# Fitting a minibinder to a STAS/SEC14 domain

How does a small protein cover exposed aromatic and aliphatic side chains while also satisfying the acidic and basic groups around them? That is the problem posed by this largely helical site on a STAS/SEC14 domain-containing protein from Cytophagales. Every structure and binding outcome here comes from computation, not experiment.

Target sequence: MTCYKNQYVTVEIDSELQALVQTWHGFAKGESYRQAWDESLKIAREHRLTHWLINQSELKGVNYEDWQWVNDNWKPRFEQEITENFTAIVLANNIFDEMAGRITSRKVNGQAQKSATGYFADKKRAEAWLKSLAQPVI

Starting binder, 89 residues: MKEFKLYIQARKDKNGKVKVFVFLKDEDTEASSSRTDDKTTNADPKSAVKEVLDDFSEVFEIDAEDELEPDDKKKRYKVSIAKARLKKR

Modelled complex:
């Protein structure tokens, strides 16, 4: 079910995954980039979604200042409002993701099970991971 | 082999946990990628950024960092690296 769309992203609810699904493309920036994140948070709250699939396979880049806004403004609100979440990120097929994946896998020490972020080379593996996390609790 | 600009920033959250944010950018094409790493210790933001820089140096040849936001109050720290180049495997 498509809940929000603009020139950079489609935001949907996947009923089988019980997940918010973002599908990004192009060079995301500006008010449209920031609004997509705000709308995603609203949708996740309204539908009580804790599972996020962020598909960046077609994303080419993000404006640096808008990325900083997400980290400095949006993420604190997300962390306060969504206390338990699991986020699967589907990487763009590029060299940037090799290094970023190494950092994530080596430096996460003792993060509580309330929040987990996984990085995947393809959407199918991201979906399988999210399914495995939902199974025991519901 | 392409050269990239690397931005690393860290901040403390309200619980004292340090979050680190990494952004790689190709200045010629605007292509970029980013990651977040959540620290579980009360390490200060500057130390966290230096640790991530050490990890990057295992994969990239990197220039000296420029301080974009000095860690004067130990709340956040930001640096940029003008050139990072993937090491040969």
């Amino acid at each position: 079910m498509t809940c929000y769309k603009n020139q950079y992203v489609t935001v949907e609810i996947d009923s089988e995954l019980q997940a918010l699904v973002q599908t990004w493309h192009g060079f995301a920036k500006g008010e449209s980039y920031r609004q997509a994140w705000d709308e995603s948070l609203k949708i996740a709250r309204e539908h009580r979604l804790t599972h996020w699939l962020i598909n960046q396979s077609e994303l080419k880049g993000v404006n640096y200042e808008d990325w900083q806004w997400v980290n400095d403004n949006w993420k604190p609100r997300f962390e306060q409002e969504i206390t338990e979440n699991f986020t699967a990120i589907v990487l763009a097929n590029n060299i940037f993701d090799e290094m970023a994946g190494r950092i994530t896998s080596r430096k996460v020490n003792g993060q509580a099970q309330k929040s987990a972020t996984g990085y995947f080379a393809d959407k199918k593996r991201a979906e399988a991971w999210l399914k495995s996390l939902a199974q025991p609790v519901i | 082999m392409k050269e990239f600009k690397l931005y690393i920033q860290a901040r403390k959250d309200k619980n004292g946990k340090v979050k680190v944010f990494v952004f790689l950018k190709d200045e010629d094409t605007e292509a970029s990628s980013s990651r977040t790493d959540d620290k579980t210790t009360n390490a200060d933001p500057k130390s966290a950024v230096k640790e991530v820089l050490d990890d990057f140096s295992e994969v990239f040849e990197i220039d000296a960092e420029d301080e974009l936001e000095p860690d004067d109050k130990k709340k956040r720290y930001k640096v940029s690296i003008a050139k990072a180049r993937l090491k040969k495997r």

Each variant changes the template, meaning the best design so far, and is compared with it. Changed residues always belong to the binder.

## 1. L24F and F56N

L24, in strand 2, rests on target F96; F56, in helix 1, covers target M99 and I103. What do L24F and F56N do to binding?

Prediction: It weakens. F24 adds target A100 and I103, but N56 keeps only I103. Replacing a ring with an amide may cover this nonpolar patch poorly.

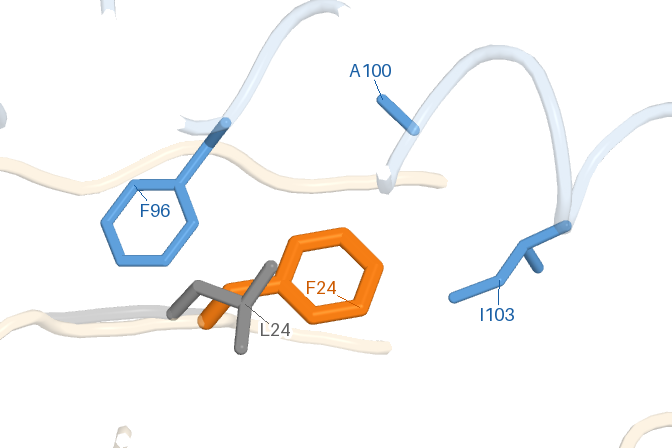
L24F beside target F96, A100 and I103, with the old side chain gray, the new one orange and target residues blue. Here and below, any dashes link polar atoms that lie close in one sampled model; the text counts only contacts that most of the models share.

## 2. Q9H and K19R

Q9, in strand 1, touches target W67; K19, in strand 2, touches target E79. True or false: Q9H with K19R favors binding.

Prediction: False; it disfavors binding. H9 hydrogen-bonds to target D72 and R19 forms a salt bridge with E79. Binder K78 loses its bridge to D72, which may offset those gains.

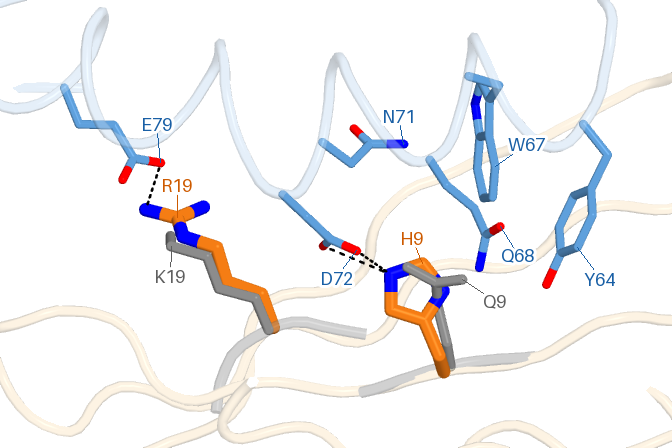
Q9H and K19R near target W67, D72 and E79.

## 3. A31F and S34K

In strand 3, A31 grazes target F27, K60 and G61, while S34 packs against and hydrogen-bonds to target W67. Good or bad for binding: A31F with S34K?

Prediction: Very bad. No reliable binding arrangement emerges. Either larger side chain could crowd this strand.

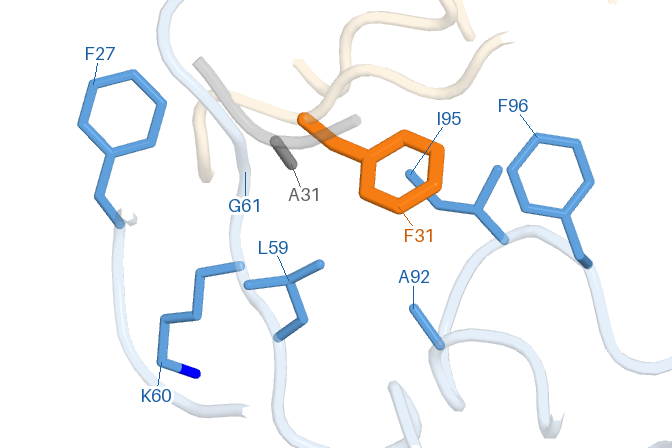
A31F near target F27, K60 and G61.

## 4. K19R and T40R

K19 touches target E79; loop residue T40 makes no lasting contact. Is binding lower or higher after K19R and T40R?

Prediction: Higher, and this becomes the template. R19 packs against E79 and forms a salt bridge, while R40 brushes target N109. The bridge plausibly helps, but it also forms in variant 2, so it guarantees no gain.

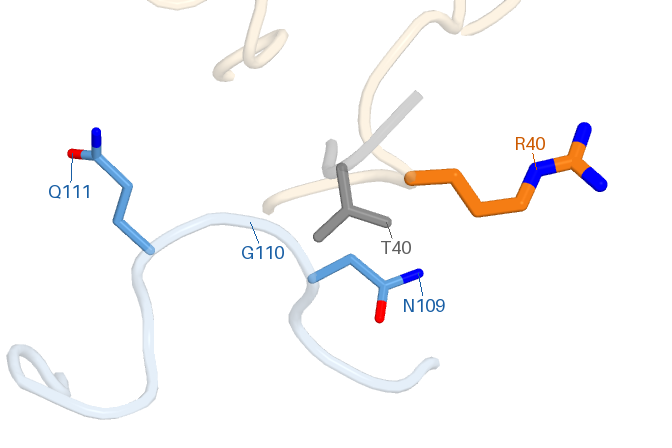
T40R near target N109, G110 and Q111.

## 5. Y7V and R35M

Y7, in strand 1, lies against target Y64; R35, in strand 3, against target F96 and Y119. How do Y7V and R35M affect binding?

Prediction: It becomes much weaker. V7 still meets Y64, and M35 adds target A100 and I103, but binder Q9 loses target W67 and D72. Extra nonpolar contact apparently cannot compensate for the lost ring, the lost charge, or both.

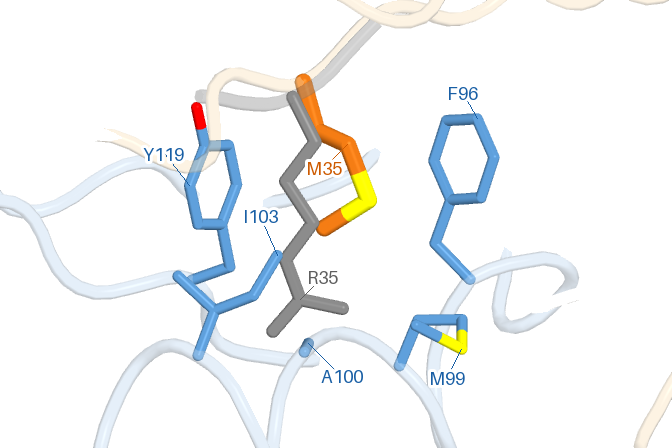
R35M among target F96, A100, I103 and Y119.

## 6. Y7I and F21Y

Y7 meets target Y64; F21, in strand 2, contacts target W67, N71 and K75. True or false: Y7I with F21Y strengthens binding.

Prediction: False; binding weakens greatly. Both positions keep their partners, yet the binder shifts and its Q9 leaves W67. Branched isoleucine may be a poor stand-in for a flat ring, though the added hydroxyl could also interfere.

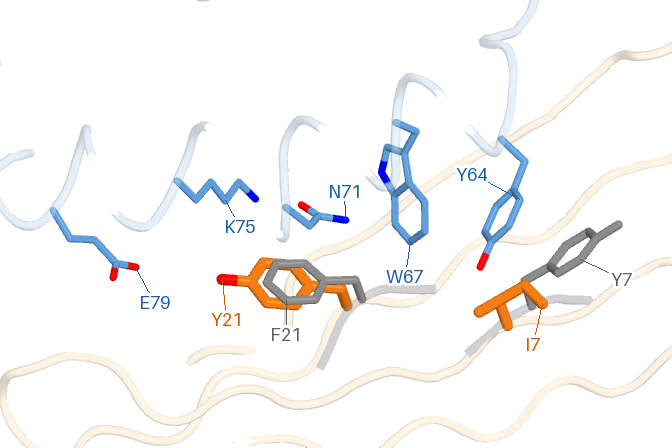
Y7I and F21Y near target Y64, W67, N71 and K75.

## 7. Y7V and K74Y

Y7 packs against target Y64; loop residue K74 has no steady partner. Are Y7V and K74Y good or bad for binding?

Prediction: Very bad. Y74 reaches target D72, but V7 only grazes Y64 and the binder moves. Every Y7 replacement so far pulls binder Q9 off target W67, suggesting that the ring helps seat this strand.

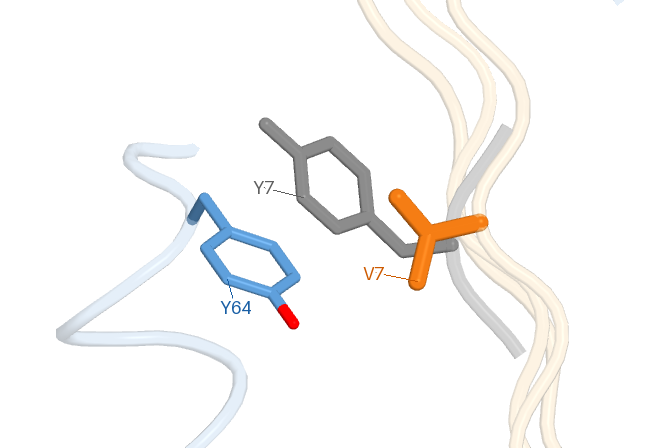
Y7V beside target Y64.

## 8. S33F and R40S

S33, in strand 3, touches target N94 and F96; R40 brushes target N109. Does binding fall or rise after S33F and R40S?

Prediction: It falls sharply. F33 meets target L91 and F96, S40 has no lasting contact, and the binder shifts. The ring may need more room than the site offers.

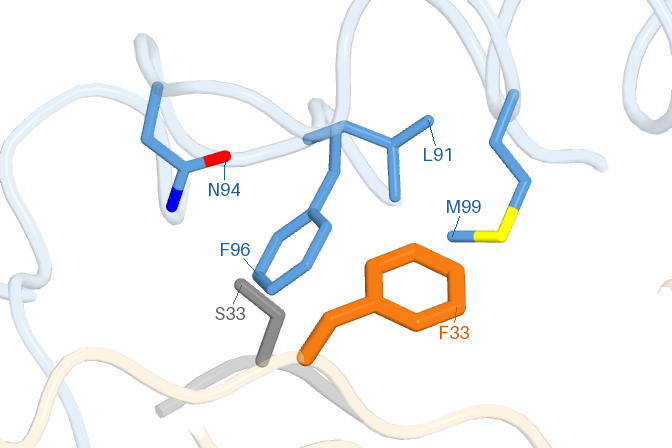
S33F near target L91, N94 and F96.

## 9. N15K and S33F

Loop residue N15 has no steady partner; S33 touches target N94 and F96. What consequence do N15K and S33F have for binding?

Prediction: It becomes much weaker. K15 finds no partner, and F33 keeps only F96. With R40 intact this time, bulk at position 33 is the likelier cause.

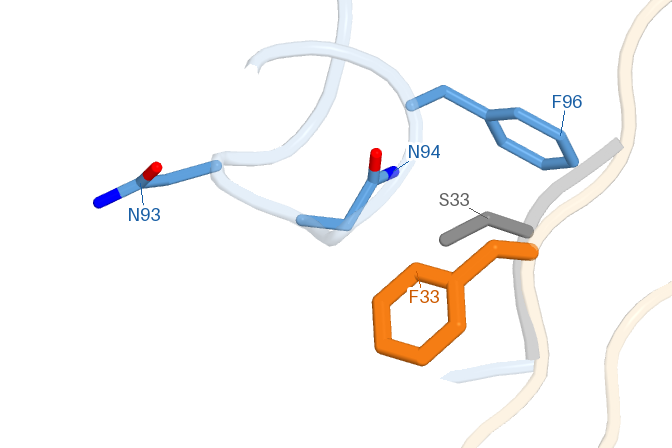
S33F near target N93, N94 and F96.

## 10. F23W and S34W

F23, in strand 2, packs against target Y64 and W67; S34 hydrogen-bonds to W67. True or false: F23W with S34W favors binding.

Prediction: False; it strongly disfavors binding. The complex cannot be modelled with confidence. Tryptophans may overfill the space around W67, and, as in variant 3, the serine hydroxyl is gone.

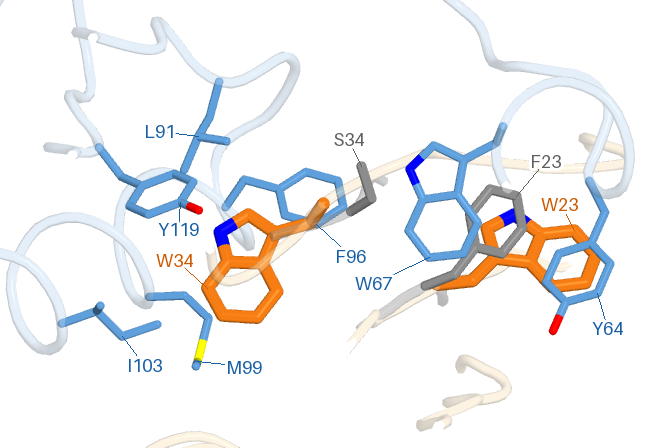
F23W and S34W near target Y64, W67 and F96.

## 11. L86I and K87L

L86, in strand 7, contacts target I95 and E98; loop residue K87 grazes target R102. Good or bad for binding: L86I with K87L?

Prediction: Bad. I86 keeps only I95, and L87 makes no lasting contact. Reduced coverage at this edge may explain the decline.

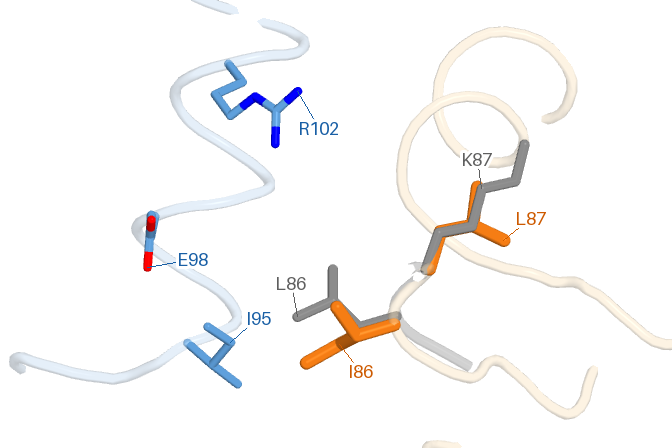
L86I and K87L near target I95, E98 and R102.

## 12. A31L and R35K

A31 brushes target F27 and K60; R35 lies against target F96 and Y119. Is binding lower or higher after A31L and R35K?

Prediction: Much lower. L31 packs against F27 and K60, and K35 keeps arginine's partners. Binder Q9 loses target W67 and binder K78 loses target D72, but the local contacts offer no clear explanation.

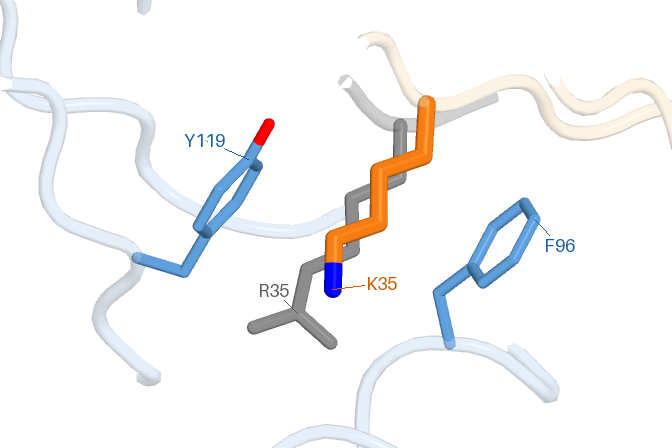
R35K beside target F96 and Y119.

## 13. R35K and E58R

R35 contacts target F96 and Y119; E58, in helix 1, grazes target R102. What happens to binding with R35K and E58R?

Prediction: It weakens greatly. K35 again keeps both partners, while R58 skims target I103. Arginine's flat guanidinium group may matter at 35 beyond its charge, though R58 also brings positive charge toward a basic region.

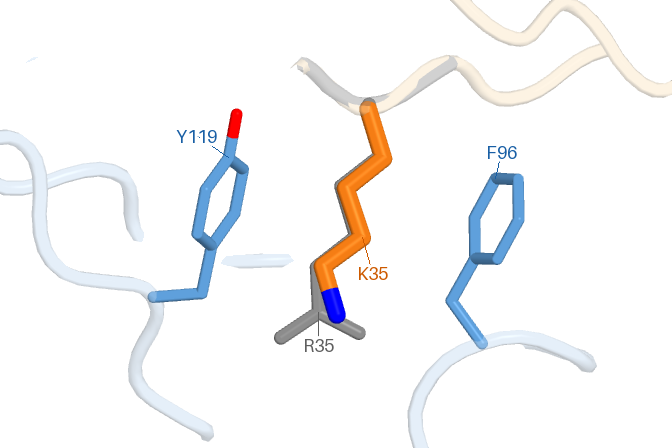
R35K against target F96 and Y119.

## 14. Y7Q and R19F

Y7 rests on target Y64; R19 forms a salt bridge with target E79. True or false: Y7Q with R19F improves binding.

Prediction: False; binding is far poorer. No dependable arrangement is found. An aromatic contact and a charge pair are removed together, and either could be responsible.

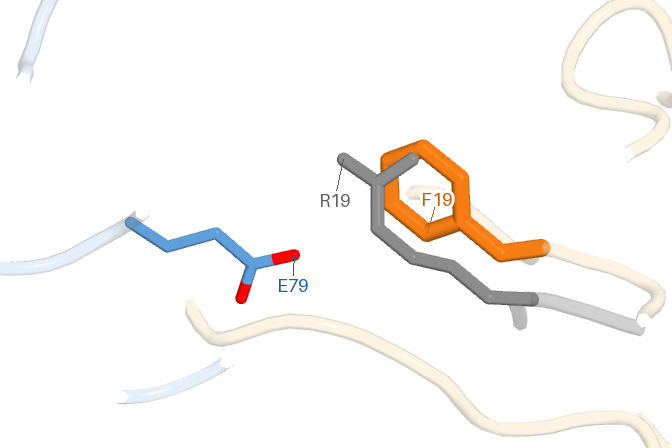
R19F near target E79.

## 15. K17A and D55A

K17, in strand 2, has no steady partner; D55, in helix 1, touches target I103 and pairs with target R106. Are K17A and D55A good or bad for binding?

Prediction: Bad. A17 finds no partner, A55 meets target R102 instead, and the binder shifts. Losing the acid beside R106 is a plausible cause.

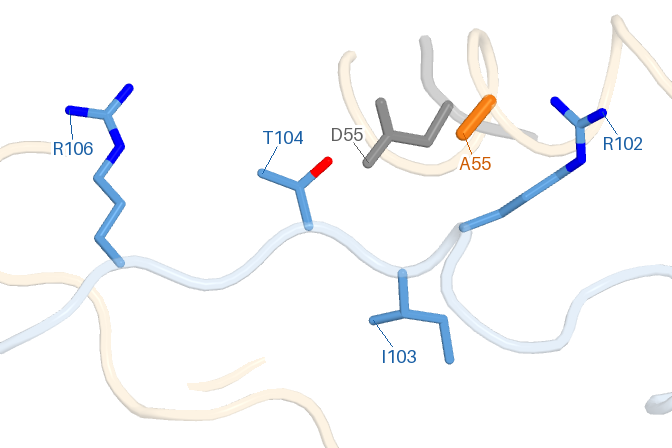
D55A near target R102, I103 and R106.

## 16. R11F and D13Q

In strand 1, R11 hydrogen-bonds to the backbone of target N71, touches target P76 and pairs with target E79. D13 sits near that same negative charge. Does binding fall or rise after R11F and D13Q?

Prediction: It falls sharply. Neither new residue holds a contact, and the binder moves. Losing arginine's polar network probably outweighs any relief from repulsion.

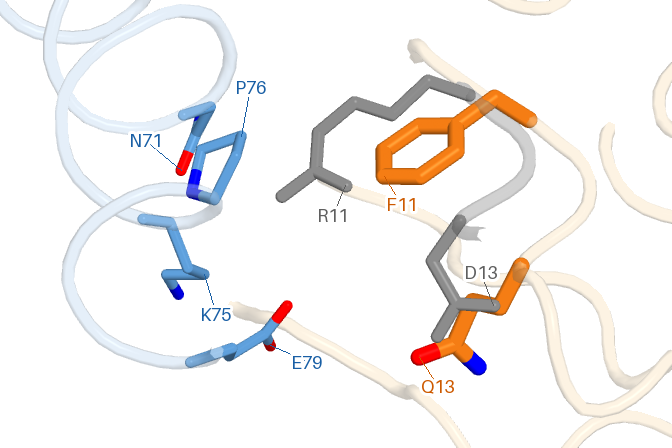
R11F and D13Q near target N71, P76 and E79.

## 17. A31E and D55E

A31 grazes target F27 and K60; D55 touches target I103 and forms a salt bridge with target R106. What consequence do A31E and D55E have for binding?

Prediction: It strengthens, and this becomes the template. E31 packs against F27 and K60, and E55 against I103 and R106, though without the bridge. Longer acidic side chains may suit these mixed nonpolar and basic surfaces; neither change is tested alone.

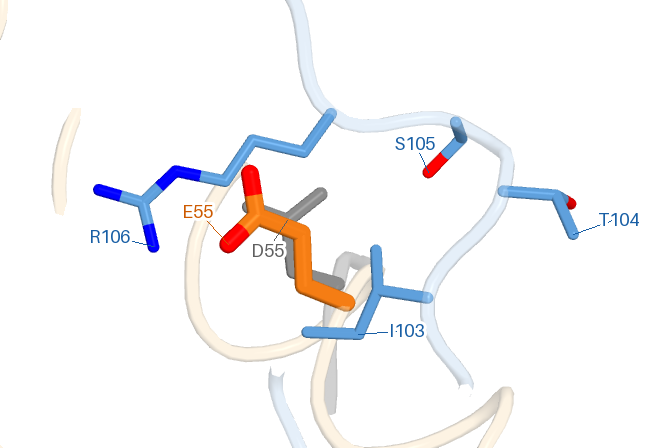
D55E near target I103, S105 and R106.

## 18. S33T and K74Y

S33 now hydrogen-bonds to target N93 and touches target F96; K74 has no steady partner. True or false: S33T with K74Y favors binding.

Prediction: False; it disfavors binding. T33 keeps F96 but hydrogen-bonds to target D97 instead, while Y74 finds no partner. Even an added methyl may disturb the fit, though K74Y could contribute.

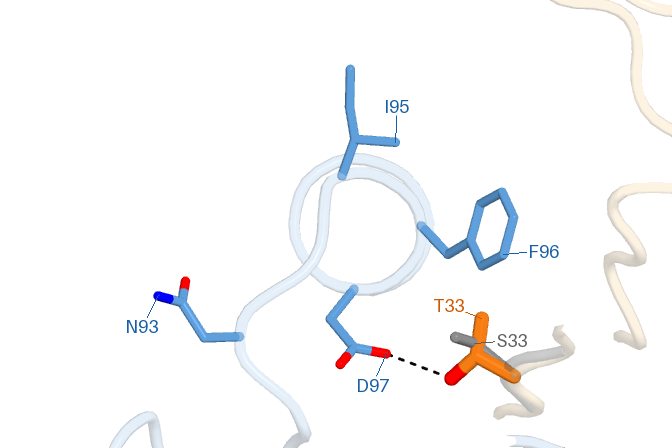
S33T near target N93, F96 and D97.

## 19. T41P and K74Y

Neither loop residue, T41 or K74, holds a target contact. Good or bad for binding: T41P with K74Y?

Prediction: Very bad. The replacements hold none either, yet binder E55 loses target I103 and binder K78 loses target D72. Altered loop shape is possible, but the contacts leave the size of the drop unexplained.

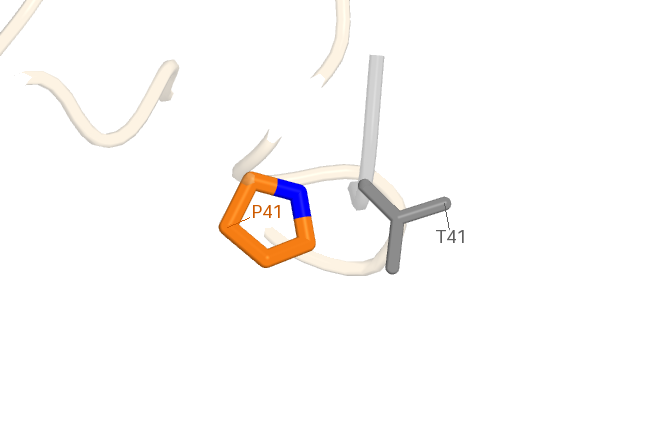
T41P, with the old binder overlaid on the new pose and no target residue near enough to draw.

## What this target wants

The best design is variant 17, carrying K19R, T40R, A31E and D55E. It is predicted to bind far better than the start, with a confidently modelled interface.

Final binder: MKEFKLYIQARKDKNGKVRVFVFLKDEDTEESSSRTDDKRTNADPKSAVKEVLDEFSEVFEIDAEDELEPDDKKKRYKVSIAKARLKKR

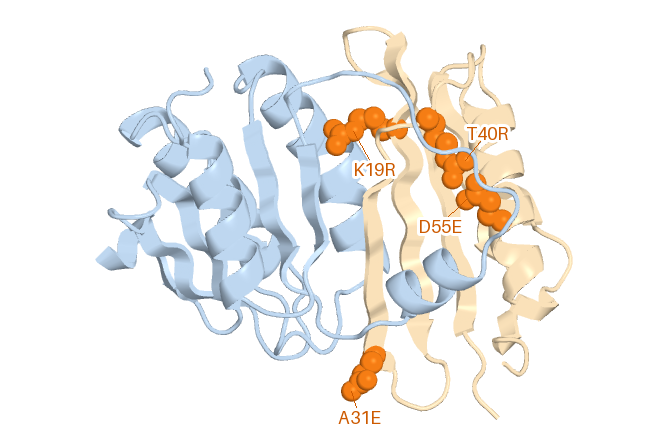
The final complex, with the target pale blue, the binder pale orange and side chains differing from the start as orange spheres.

The predictions favor aromatic binder residues Y7, F21 and F23 over target Y64 and W67, and nonpolar L24, F56, V59 and F60 over target I95, F96, M99 and I103. In strand 3, they favor small serines at 33 and 34, which hydrogen-bond to target N93 and W67, and arginine at 35, which packs against target F96 and Y119 and pairs with target D97.

Around these patches, the preferred design matches charges: binder R11 and R19 face target E79, binder R76 and K78 face target D72, and binder E31 and E55 lie against target K60 and R106.

The predictions discourage removing the ring at 7, enlarging 33 or 34, putting large nonpolar groups at 31, replacing arginine at 11 or 35, and assuming that loops without contacts are free to change. Because every variant pairs its changes, each single-position preference remains an inference.